# Fitting a helical minibinder to a DUF3592 domain-containing protein

How can one small protein cover both a greasy helix and a sheet studded with polar groups? This site on a DUF3592 domain-containing protein from Cytophagales presents both, with positive charges between them. Burying nonpolar surface is generally favorable, but a polar group stripped of water needs a new partner.

The target sequence: MKNVHRYLPWILVFIAFFWLGWRYYKKEANKKMVEENYFFAVGKISNYGYRGTYRNYYLTYSFKVGDELYSKLTSIPYKLFPDCEYDFSICSDKEFWIAYEIGNPSNSLINLDIEIQGIEDPVPPKNLDGFR

The starting binder, 94 residues long: DPAEEYRRRIAALEALQEIVREEIEEIRAEVRAERALLRELQREGGRSPGARRQAEAIEEEIQEDLFLLPFLEVILYALEQQKQEVIAEEEQDQ

Co-folded model of the target and the binder:
């Protein structure tokens, strides 16, 4: 038998671990890019559903910058919006603050902790605490 | 108890396999969600350059997610081989 068969599984574990670390680093770098140079927008949930194991739900939110509509998929904690599973119309009109990277609105964060409550001219947050 | 020790070793390997299976399922679930968004963006893409650019970014993200799956499958296989080695070691001790 070749000696490479003894090391191959560990090499693949290293590759997998490196790839996971790279995905995490890239996600954090993208978040930092928003934090350094952002504008606020108002966005809505456009899709919500269970897509994974017990750890994650996924939602899509959308917002406008100028004439362009941007959509982004994000994972959220289990049971953050339990009523949306039964009746999405409960959540589809809710508005949330979006922080998007200036010049690259595809890179954005959402604050799902604070719903914008029907205010005609809402005051945006002072910082990005709570944005994910 | 030697039999107890072999059972603990097998149980640990099976616990690791379950963790890896759960991660595979999470990645596949994320890809399903990404593909659903991609289909929506492609329906809009003929009329919006922004939607087309967003669709291209999601396609890249899908490929990055899928890249990991073969490595995790091989890890599952390697854990199974280690379990068989423990079983064989136990049989030899009897």
């Amino acid at each position: 038998m070749k000696n490479v068969h003894r090391y191959l599984p560990w090499i693949l574990v290293f590759i997998a671990f490196f790839w996971l670390g790279w995905r995490y680093y890239k996600k954090e770098a993208n978040k930092k890019m928003v934090e350094e140079n952002y504008f606020f927008a108002v966005g809505k949930i456009s899709n919500y559903g269970y897509r994974g194991t017990y750890r994650n739900y996924y939602l899509t939110y959308s917002f406008k910058v100028g004439d362009e509509l941007y959509s982004k998929l994000t994972s959220i904690p289990y049971k953050l919006f339990p009523d949306c599973e039964y009746d999405f119309s409960i959540c589809s009109d809710k508005e949330f603050w979006i922080a998007y990277e200036i010049g690259n609105p595809s890179n954005s964060l959402i604050n799902l902790d604070i719903e914008i409550q029907g205010i005609e001219d809402p005051v945006p947050p002072k910082n990005l605490d709570g944005f994910r | 108890d030697p039999a107890e020790e072999y059972r603990r070793r097998i149980a640990a390997l099976e616990a690791l396999q379950e963790i890896v299976r759960e991660e595979i399922e999470e990645i596949r679930a994320e890809v399903r969600a990404e593909r659903a968004l991609l289909r929506e963006l492609q329906r809009e893409g003929g009329r919006s350059p922004g939607a087309r650019r967003q669709a291209e970014a999601i396609e890249e993200e899908i490929q990055e997610d899928l890249f990991l799956l073969p490595f995790l499958e091989v890890i599952l296989y390697a854990l199974e081989q280690q379990k068989q080695e423990v079983i064989a070691e136990e049989e030899q001790d009897q």

All structures and binding outcomes here are computational predictions, and none has been measured.

Initially, binder helix 1 lies against target strand residues Tyr58 and Leu73. Binder helix 2 touches the sheet near target Tyr70, then follows the target helix past Arg23 and Trp19 to Pro9. Each mutant is built on and compared with the template, the best design so far. Its mutations are carried forward only if it improves on that template.

## The sheet and the target helix

The first mutant has glutamate in place of Ala36, phenylalanine in place of Glu40 and valine in place of Gly50. Next to the starting design, it is predicted to bind better, and it becomes the template.

Where alanine has no lasting contact, binder Glu36 hydrogen-bonds to target Asn47 and forms a salt bridge with target Arg51. Binder Val50 rests against target Glu68 and Tyr70, supplying surface that glycine lacks, while binder Phe40 only grazes target Ser71. Charge pairing and added packing are both plausible causes, but cannot be separated.

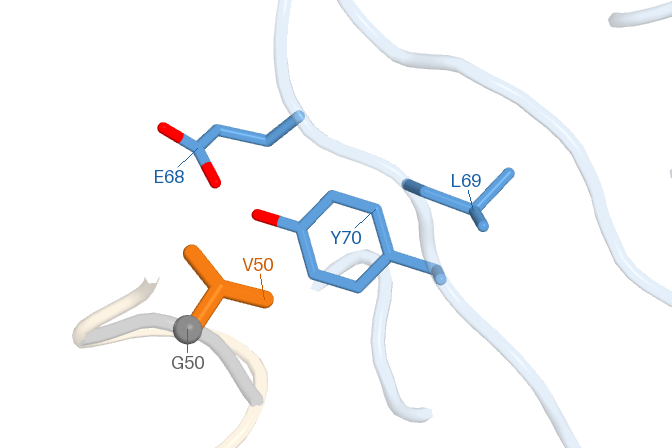
Valine in place of Gly50 near target Glu68, Leu69 and Tyr70, with the old residue gray, the new one orange and the target blue. Each close-up shows one of several predicted models, with close polar atoms joined by dashes; the text goes by what most predictions agree on, which may be fewer bonds.

Combining aspartate in place of Glu34, leucine in place of Phe71 and glutamine in place of Glu85 yields a binder expected to grip just as firmly as the template. The shorter Asp34 nearly lets go of target Leu73, and binder Leu71 loses the ring's packing against target Leu12 and Ile15. Position 85 makes no steady contact either way. The contacts do not explain why these losses are tolerated.

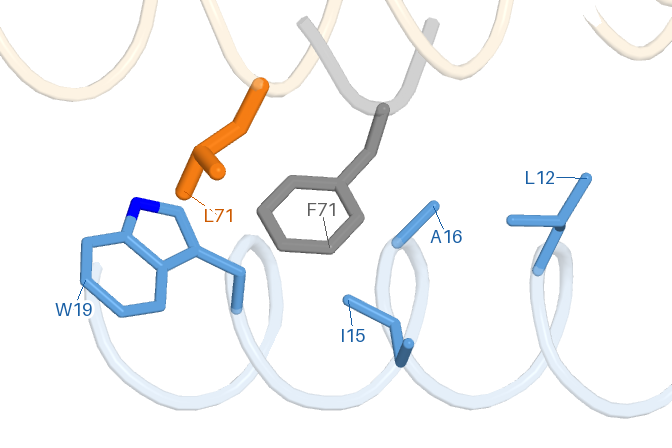
Leucine in place of Phe71, near target Leu12, Ile15, Ala16 and Trp19.

When glutamine in place of Asp65 is modeled, the complex is about as stable as before. The salt bridge to target Arg23 gives way to packing, but binder Glu61 now pairs with that arginine, which may compensate.

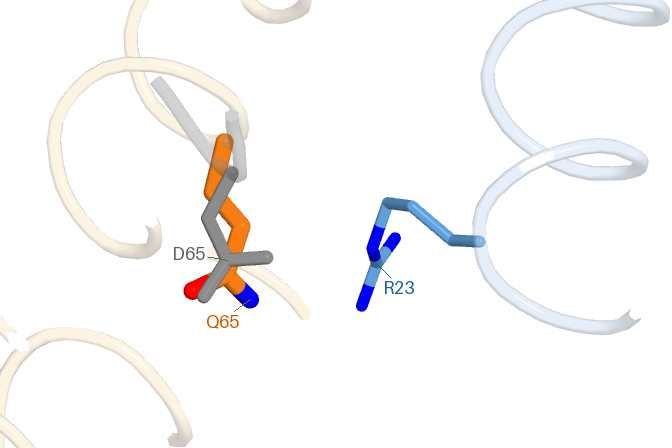
Glutamine in place of Asp65, beside target Arg23.

Glutamine in place of Glu64 leaves predicted affinity essentially as is. The glutamate pairs with target Lys26 and meets target Trp19 through packing and a backbone hydrogen bond, whereas the neutral amide merely brushes the tryptophan. Perhaps the charge pair does little more than repay the cost of displacing water.

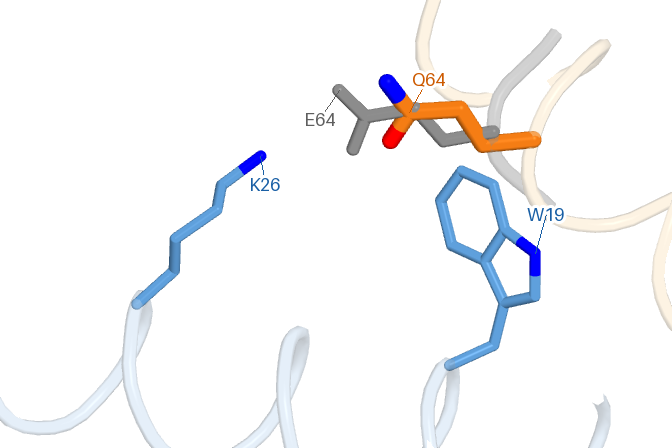
Glutamine in place of Glu64, with target Trp19 and Lys26.

## The target loop and neighboring strands

The mutant with serine in place of Glu22 performs on par with the template in the predictions. Both side chains lie against target Tyr54, suggesting that this contact needs neither length nor charge.

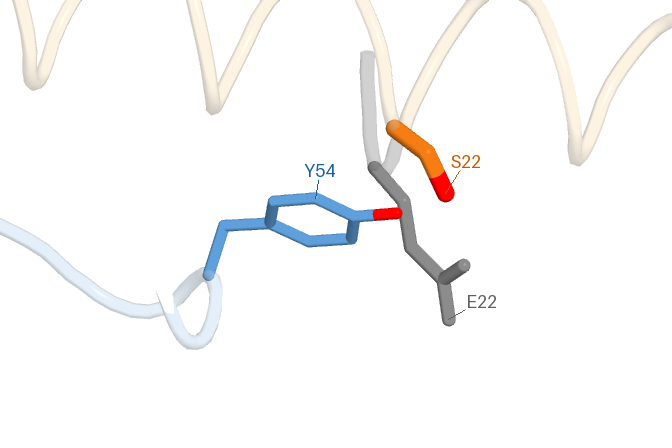
Serine in place of Glu22, beside target Tyr54.

Another mutant has aspartate in place of Glu22, methionine in place of Gln54 and leucine in place of Glu64. Next to the template, it is predicted to bind worse.

Binder Met54 still touches target Tyr70 but cannot reproduce glutamine's hydrogen bond to the backbone of target Ser71. Binder Leu64 stays against target Trp19, giving up the hydrogen bond there and the salt bridge to target Lys26. These polar losses may outweigh the new contacts, which include a hydrogen bond from binder Asp22 to target Thr53, though no single mutation can be blamed.

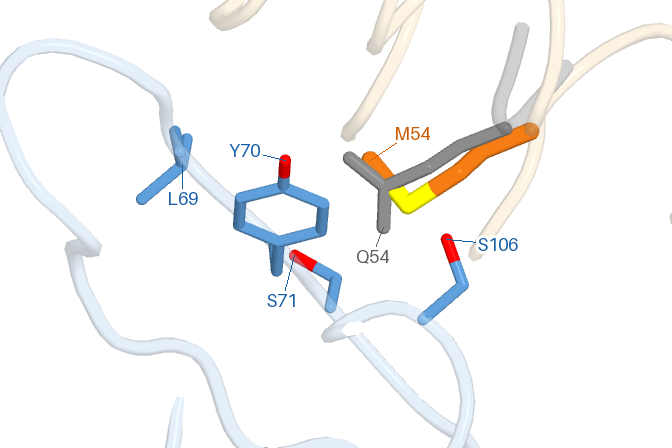
Methionine in place of Gln54, near target Leu69, Tyr70, Ser71 and Ser106.

Asparagine in place of Glu22 yields a binder expected to hold on about as firmly as the template. It keeps the packing against target Tyr54 and adds a hydrogen bond to it. An extra bond need not help when water can satisfy the same groups.

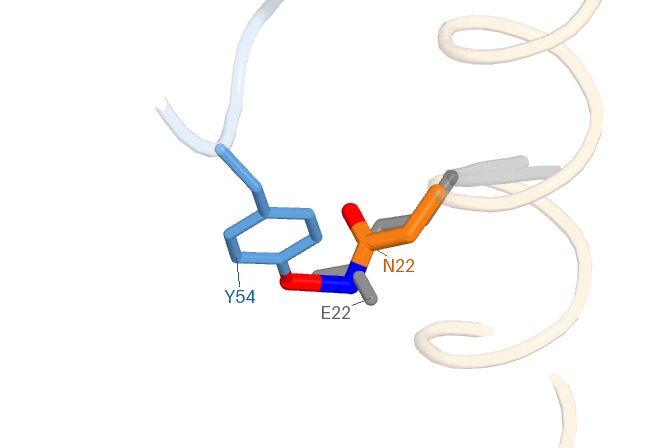
Asparagine in place of Glu22, beside target Tyr54.

When tyrosine in place of Leu37 is modeled, the complex is stabilized, and this mutant becomes the template. Leucine touches target Lys72 and Leu73. Tyrosine also covers target Thr60 and Ser71, hydrogen-bonding to the serine's backbone and side chain. A broad ring with a polar tip seems well suited to strands that mix hydrocarbon with hydroxyl groups.

This mutation stands alone and earns the credit, although some of its effect may be indirect. Binder Gln54, for example, trades packing against target Tyr70 for a hydrogen bond to target Ser106.

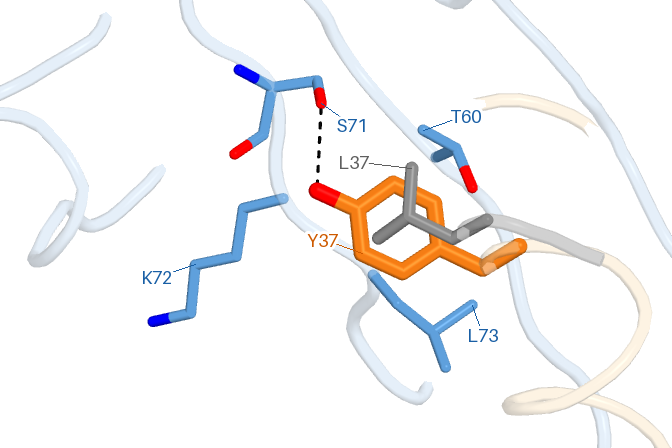
Tyrosine in place of Leu37, with target Thr60, Ser71, Lys72 and Leu73.

## Around target Tyr70 and along the hydrophobic helix

Together, glutamine in place of Arg28, histidine in place of Val50 and histidine in place of Phe67 weaken predicted affinity. Position 28 has no lasting target contact before or after. Binder His50 retains valine's partners, target Glu68 and Tyr70, while binder His67 largely loses the packing against target Trp19. Binder Gln54 also loses its hydrogen bond to target Ser106. A bulkier, more polar residue may fit position 50 poorly, but the cause is unresolved.

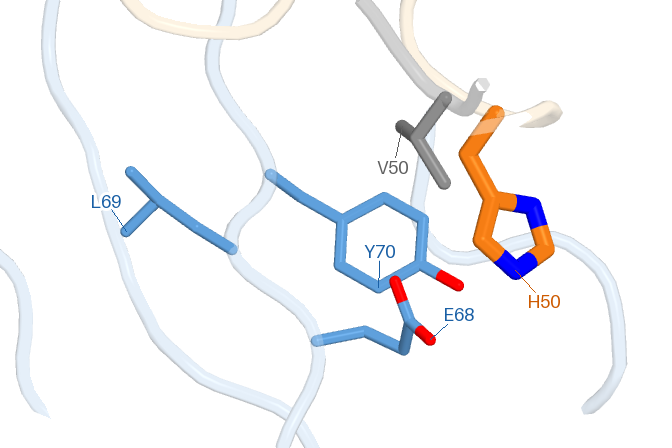
Histidine in place of Val50, near target Glu68, Leu69 and Tyr70.

The mutant with aspartate in place of Phe67, threonine in place of Ile75 and tyrosine in place of Val86 is predicted to outperform the template. All three mutations are carried forward.

Binder Asp67 only skims target Trp19, so phenylalanine's packing there appears dispensable. Binder Thr75 keeps isoleucine's contacts with target Leu12 and Val13, and binder Tyr86 just reaches target Trp10. These local changes explain little. The benefit may arise on binder helix 1, where Leu13 and Leu16 now settle against target Trp10.

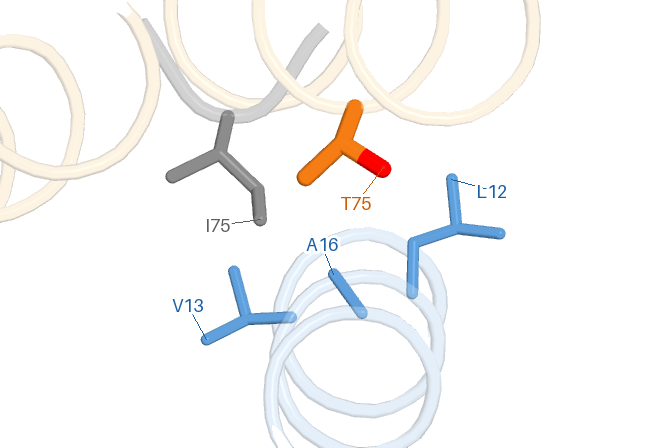
Threonine in place of Ile75, near target Leu12, Val13 and Ala16.

With aspartate in place of Glu23 and valine in place of Phe71, the design is predicted to bind as well as the template. Either acid touches target Leu20. The small valine keeps target Trp19 but loses target Leu12, Ile15 and Ala16. Closer packing elsewhere, including binder Asp67 against that tryptophan, may offset the loss.

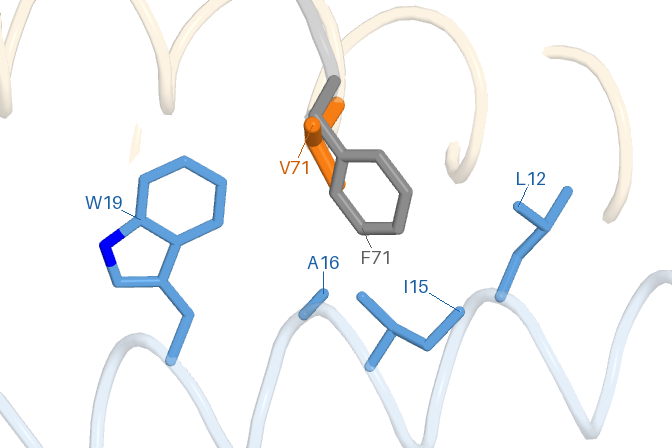
Valine in place of Phe71, near target Leu12, Ile15, Ala16 and Trp19.

## The face of the sheet

Introducing glutamine in place of Glu22, glutamate in place of Ala33 and lysine in place of Tyr37 yields a binder expected to grip less firmly. Binder Gln22 leans on target Tyr54, and binder Glu33 adds a salt bridge to target Arg51. However, binder Lys37 loses the hydrogen bonds to target Ser71 and the packing against target Thr60 and Leu73, while binder Gln54 loses its hydrogen bonds too. A flexible, charged chain is probably a poor substitute for the ring, although the other mutations may contribute.

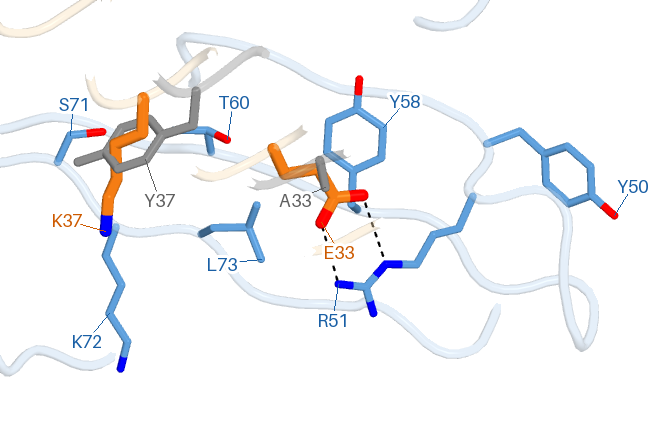
Lysine in place of Tyr37 and glutamate in place of Ala33, near target Arg51, Tyr58, Thr60, Ser71 and Leu73.

When alanine in place of Leu16 and histidine in place of Tyr37 are modeled, stability is essentially unaffected. Binder Ala16 keeps target Trp10 but no longer reaches target Val13 or Phe17. Histidine covers the same strand residues as tyrosine and still hydrogen-bonds to target Ser71, though not to its backbone. A polar ring may therefore matter more than that particular backbone bond.

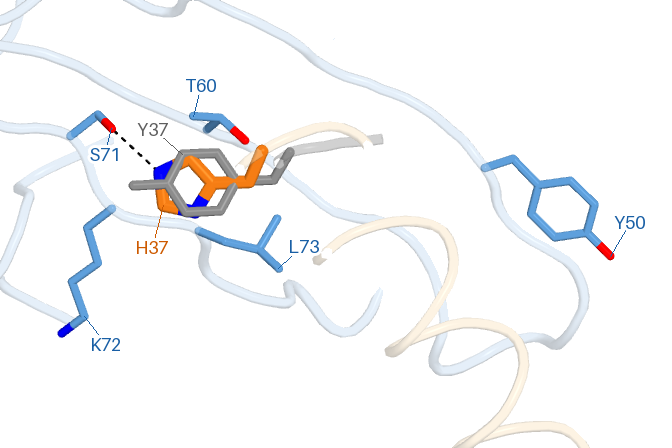
Histidine in place of Tyr37, with target Tyr50, Thr60, Ser71, Lys72 and Leu73.

## The charged middle and adjoining strands

Pairing lysine in place of Glu23 with asparagine in place of Leu68 leaves predicted affinity about where it is. Position 23 still touches target Leu20, and position 68 still touches target Trp19. Binder Ile27 and Leu72 move against that tryptophan as binder Phe71 leaves it, suggesting that neighbors can share the job of covering its ring.

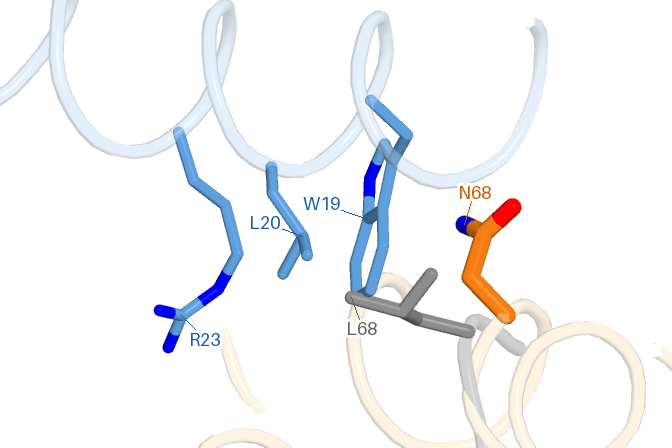
Asparagine in place of Leu68, near target Trp19, Leu20 and Arg23.

A mutant with alanine in place of Leu16, aspartate in place of Glu26 and asparagine in place of Asp65 is computed to perform on par with the template. Alanine again retains only target Trp10. Position 26 exchanges a hydrogen bond to target Thr53 for one to target Asn56, plus a salt bridge with target Arg55. At position 65, the salt bridge to target Arg23 becomes a hydrogen bond. Gains and losses may roughly cancel.

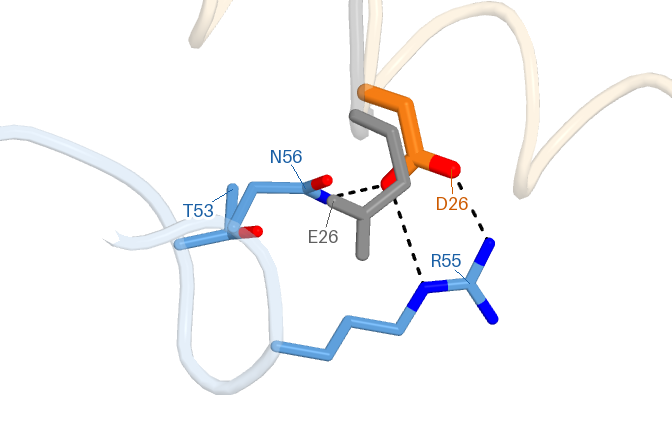
Aspartate in place of Glu26, with target Thr53, Arg55 and Asn56.

Next to the template, the mutant with histidine in place of Tyr37 and serine in place of Gln82 is predicted to bind equally well. Histidine again preserves the strand packing and a hydrogen bond to target Ser71. The short serine withdraws almost entirely from target Pro9, at no evident net cost.

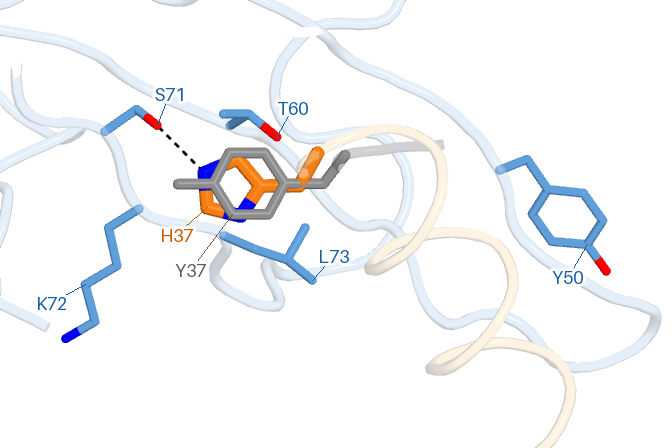
Histidine in place of Tyr37, near target Thr60, Ser71, Lys72 and Leu73.

Asparagine in place of Gln54 yields a binder with much the same predicted grip. The shorter amide keeps its hydrogen bond to target Ser106 but loses the one to the backbone of target Ser71. Losing that backbone bond is thus unlikely to be the whole explanation for the earlier methionine-containing mutant.

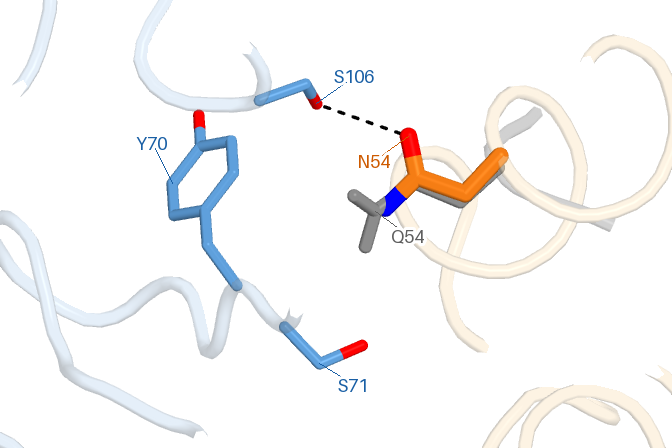
Asparagine in place of Gln54, near target Tyr70, Ser71 and Ser106.

## From the start of the target helix to the sheet

When alanine in place of Ile19 and valine in place of Ala78 are modeled, the complex is stabilized, and both mutations enter the template. Binder Ala19 gives up contact with target Phe17. At position 78, alanine touches only target Pro9, whereas valine also reaches target Trp10 and Val13, plausibly filling that nonpolar patch more completely.

The surroundings shift as well. Binder Glu23 gains a salt bridge with target Arg23 and binder Leu72 meets target Leu20, while binder Leu13 and Leu16 leave target Trp10. Either mutation, or both, could be responsible.

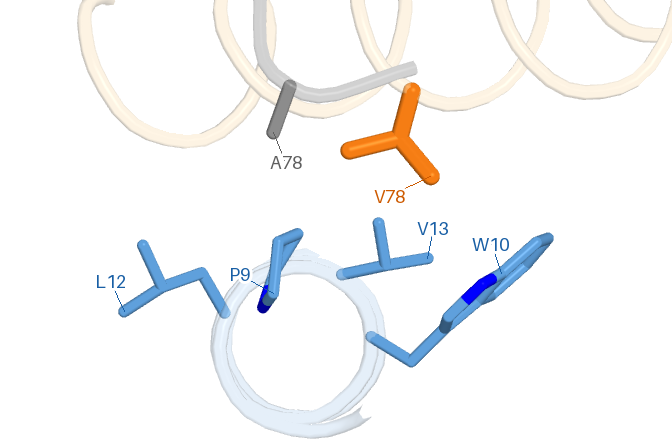
Valine in place of Ala78, with target Pro9, Trp10, Leu12 and Val13.

The combination of leucine in place of Tyr37, asparagine in place of Asp65 and serine in place of Gln82 lowers predicted affinity. Leucine makes only glancing contact with the strands and loses the hydrogen bonds to target Ser71. Binder Asn65 trades the salt bridge with target Arg23 for a hydrogen bond, and binder Ser82 scarcely reaches target Trp10. Those two mutations are tolerated in earlier combinations, so losing the ring is the likeliest cause.

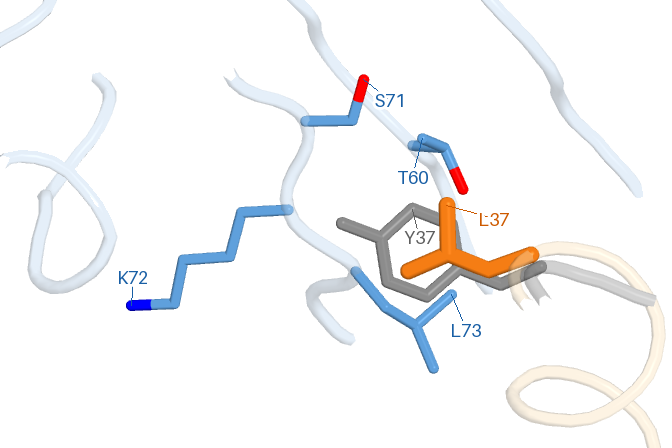
Leucine in place of Tyr37, near target Thr60, Ser71, Lys72 and Leu73.

## The whole interface

The best design is the template that acquires Ala19 and Val78, on top of Glu36, Tyr37, Phe40, Val50, Asp67, Thr75 and Tyr86. It is predicted to bind far better than the starting design, and its interface is modeled with confidence.

Its sequence: DPAEEYRRRIAALEALQEAVREEIEEIRAEVRAEREYLRFLQREGGRSPVARRQAEAIEEEIQEDLDLLPFLEVTLYVLEQQKQEYIAEEEQDQ

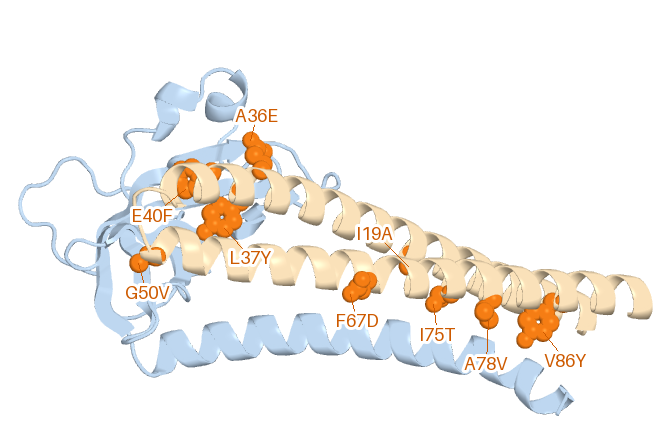
The final complex, with the target pale blue, the binder pale orange and side chains that differ from the start as orange spheres.

The predictions most clearly favor a hydrogen-bonding ring at binder position 37, covering target Thr60 and Ser71 through Leu73. Tyrosine serves, and histidine appears comparable. With less certainty, they favor glutamate at 36 for target Asn47 and Arg51, a compact nonpolar residue at 50, and an amide at 54 for target Ser106.

Along the target helix, the favored design offers nonpolar surface through binder Leu68, Phe71, Leu72, Val74 and Val78, although 68 and 71 tolerate substitution. Binder acids at 23, 30 and 65 surround target Arg23, but the individual charges at 22, 64 and 65 appear dispensable where tested.

The predictions argue against leucine or lysine at 37. They also counsel caution with histidines at 50 and 67 together, and with making both 54 and 64 hydrophobic. Overall, they favor close nonpolar packing on the target helix and side chains that can both pack and hydrogen-bond on the sheet.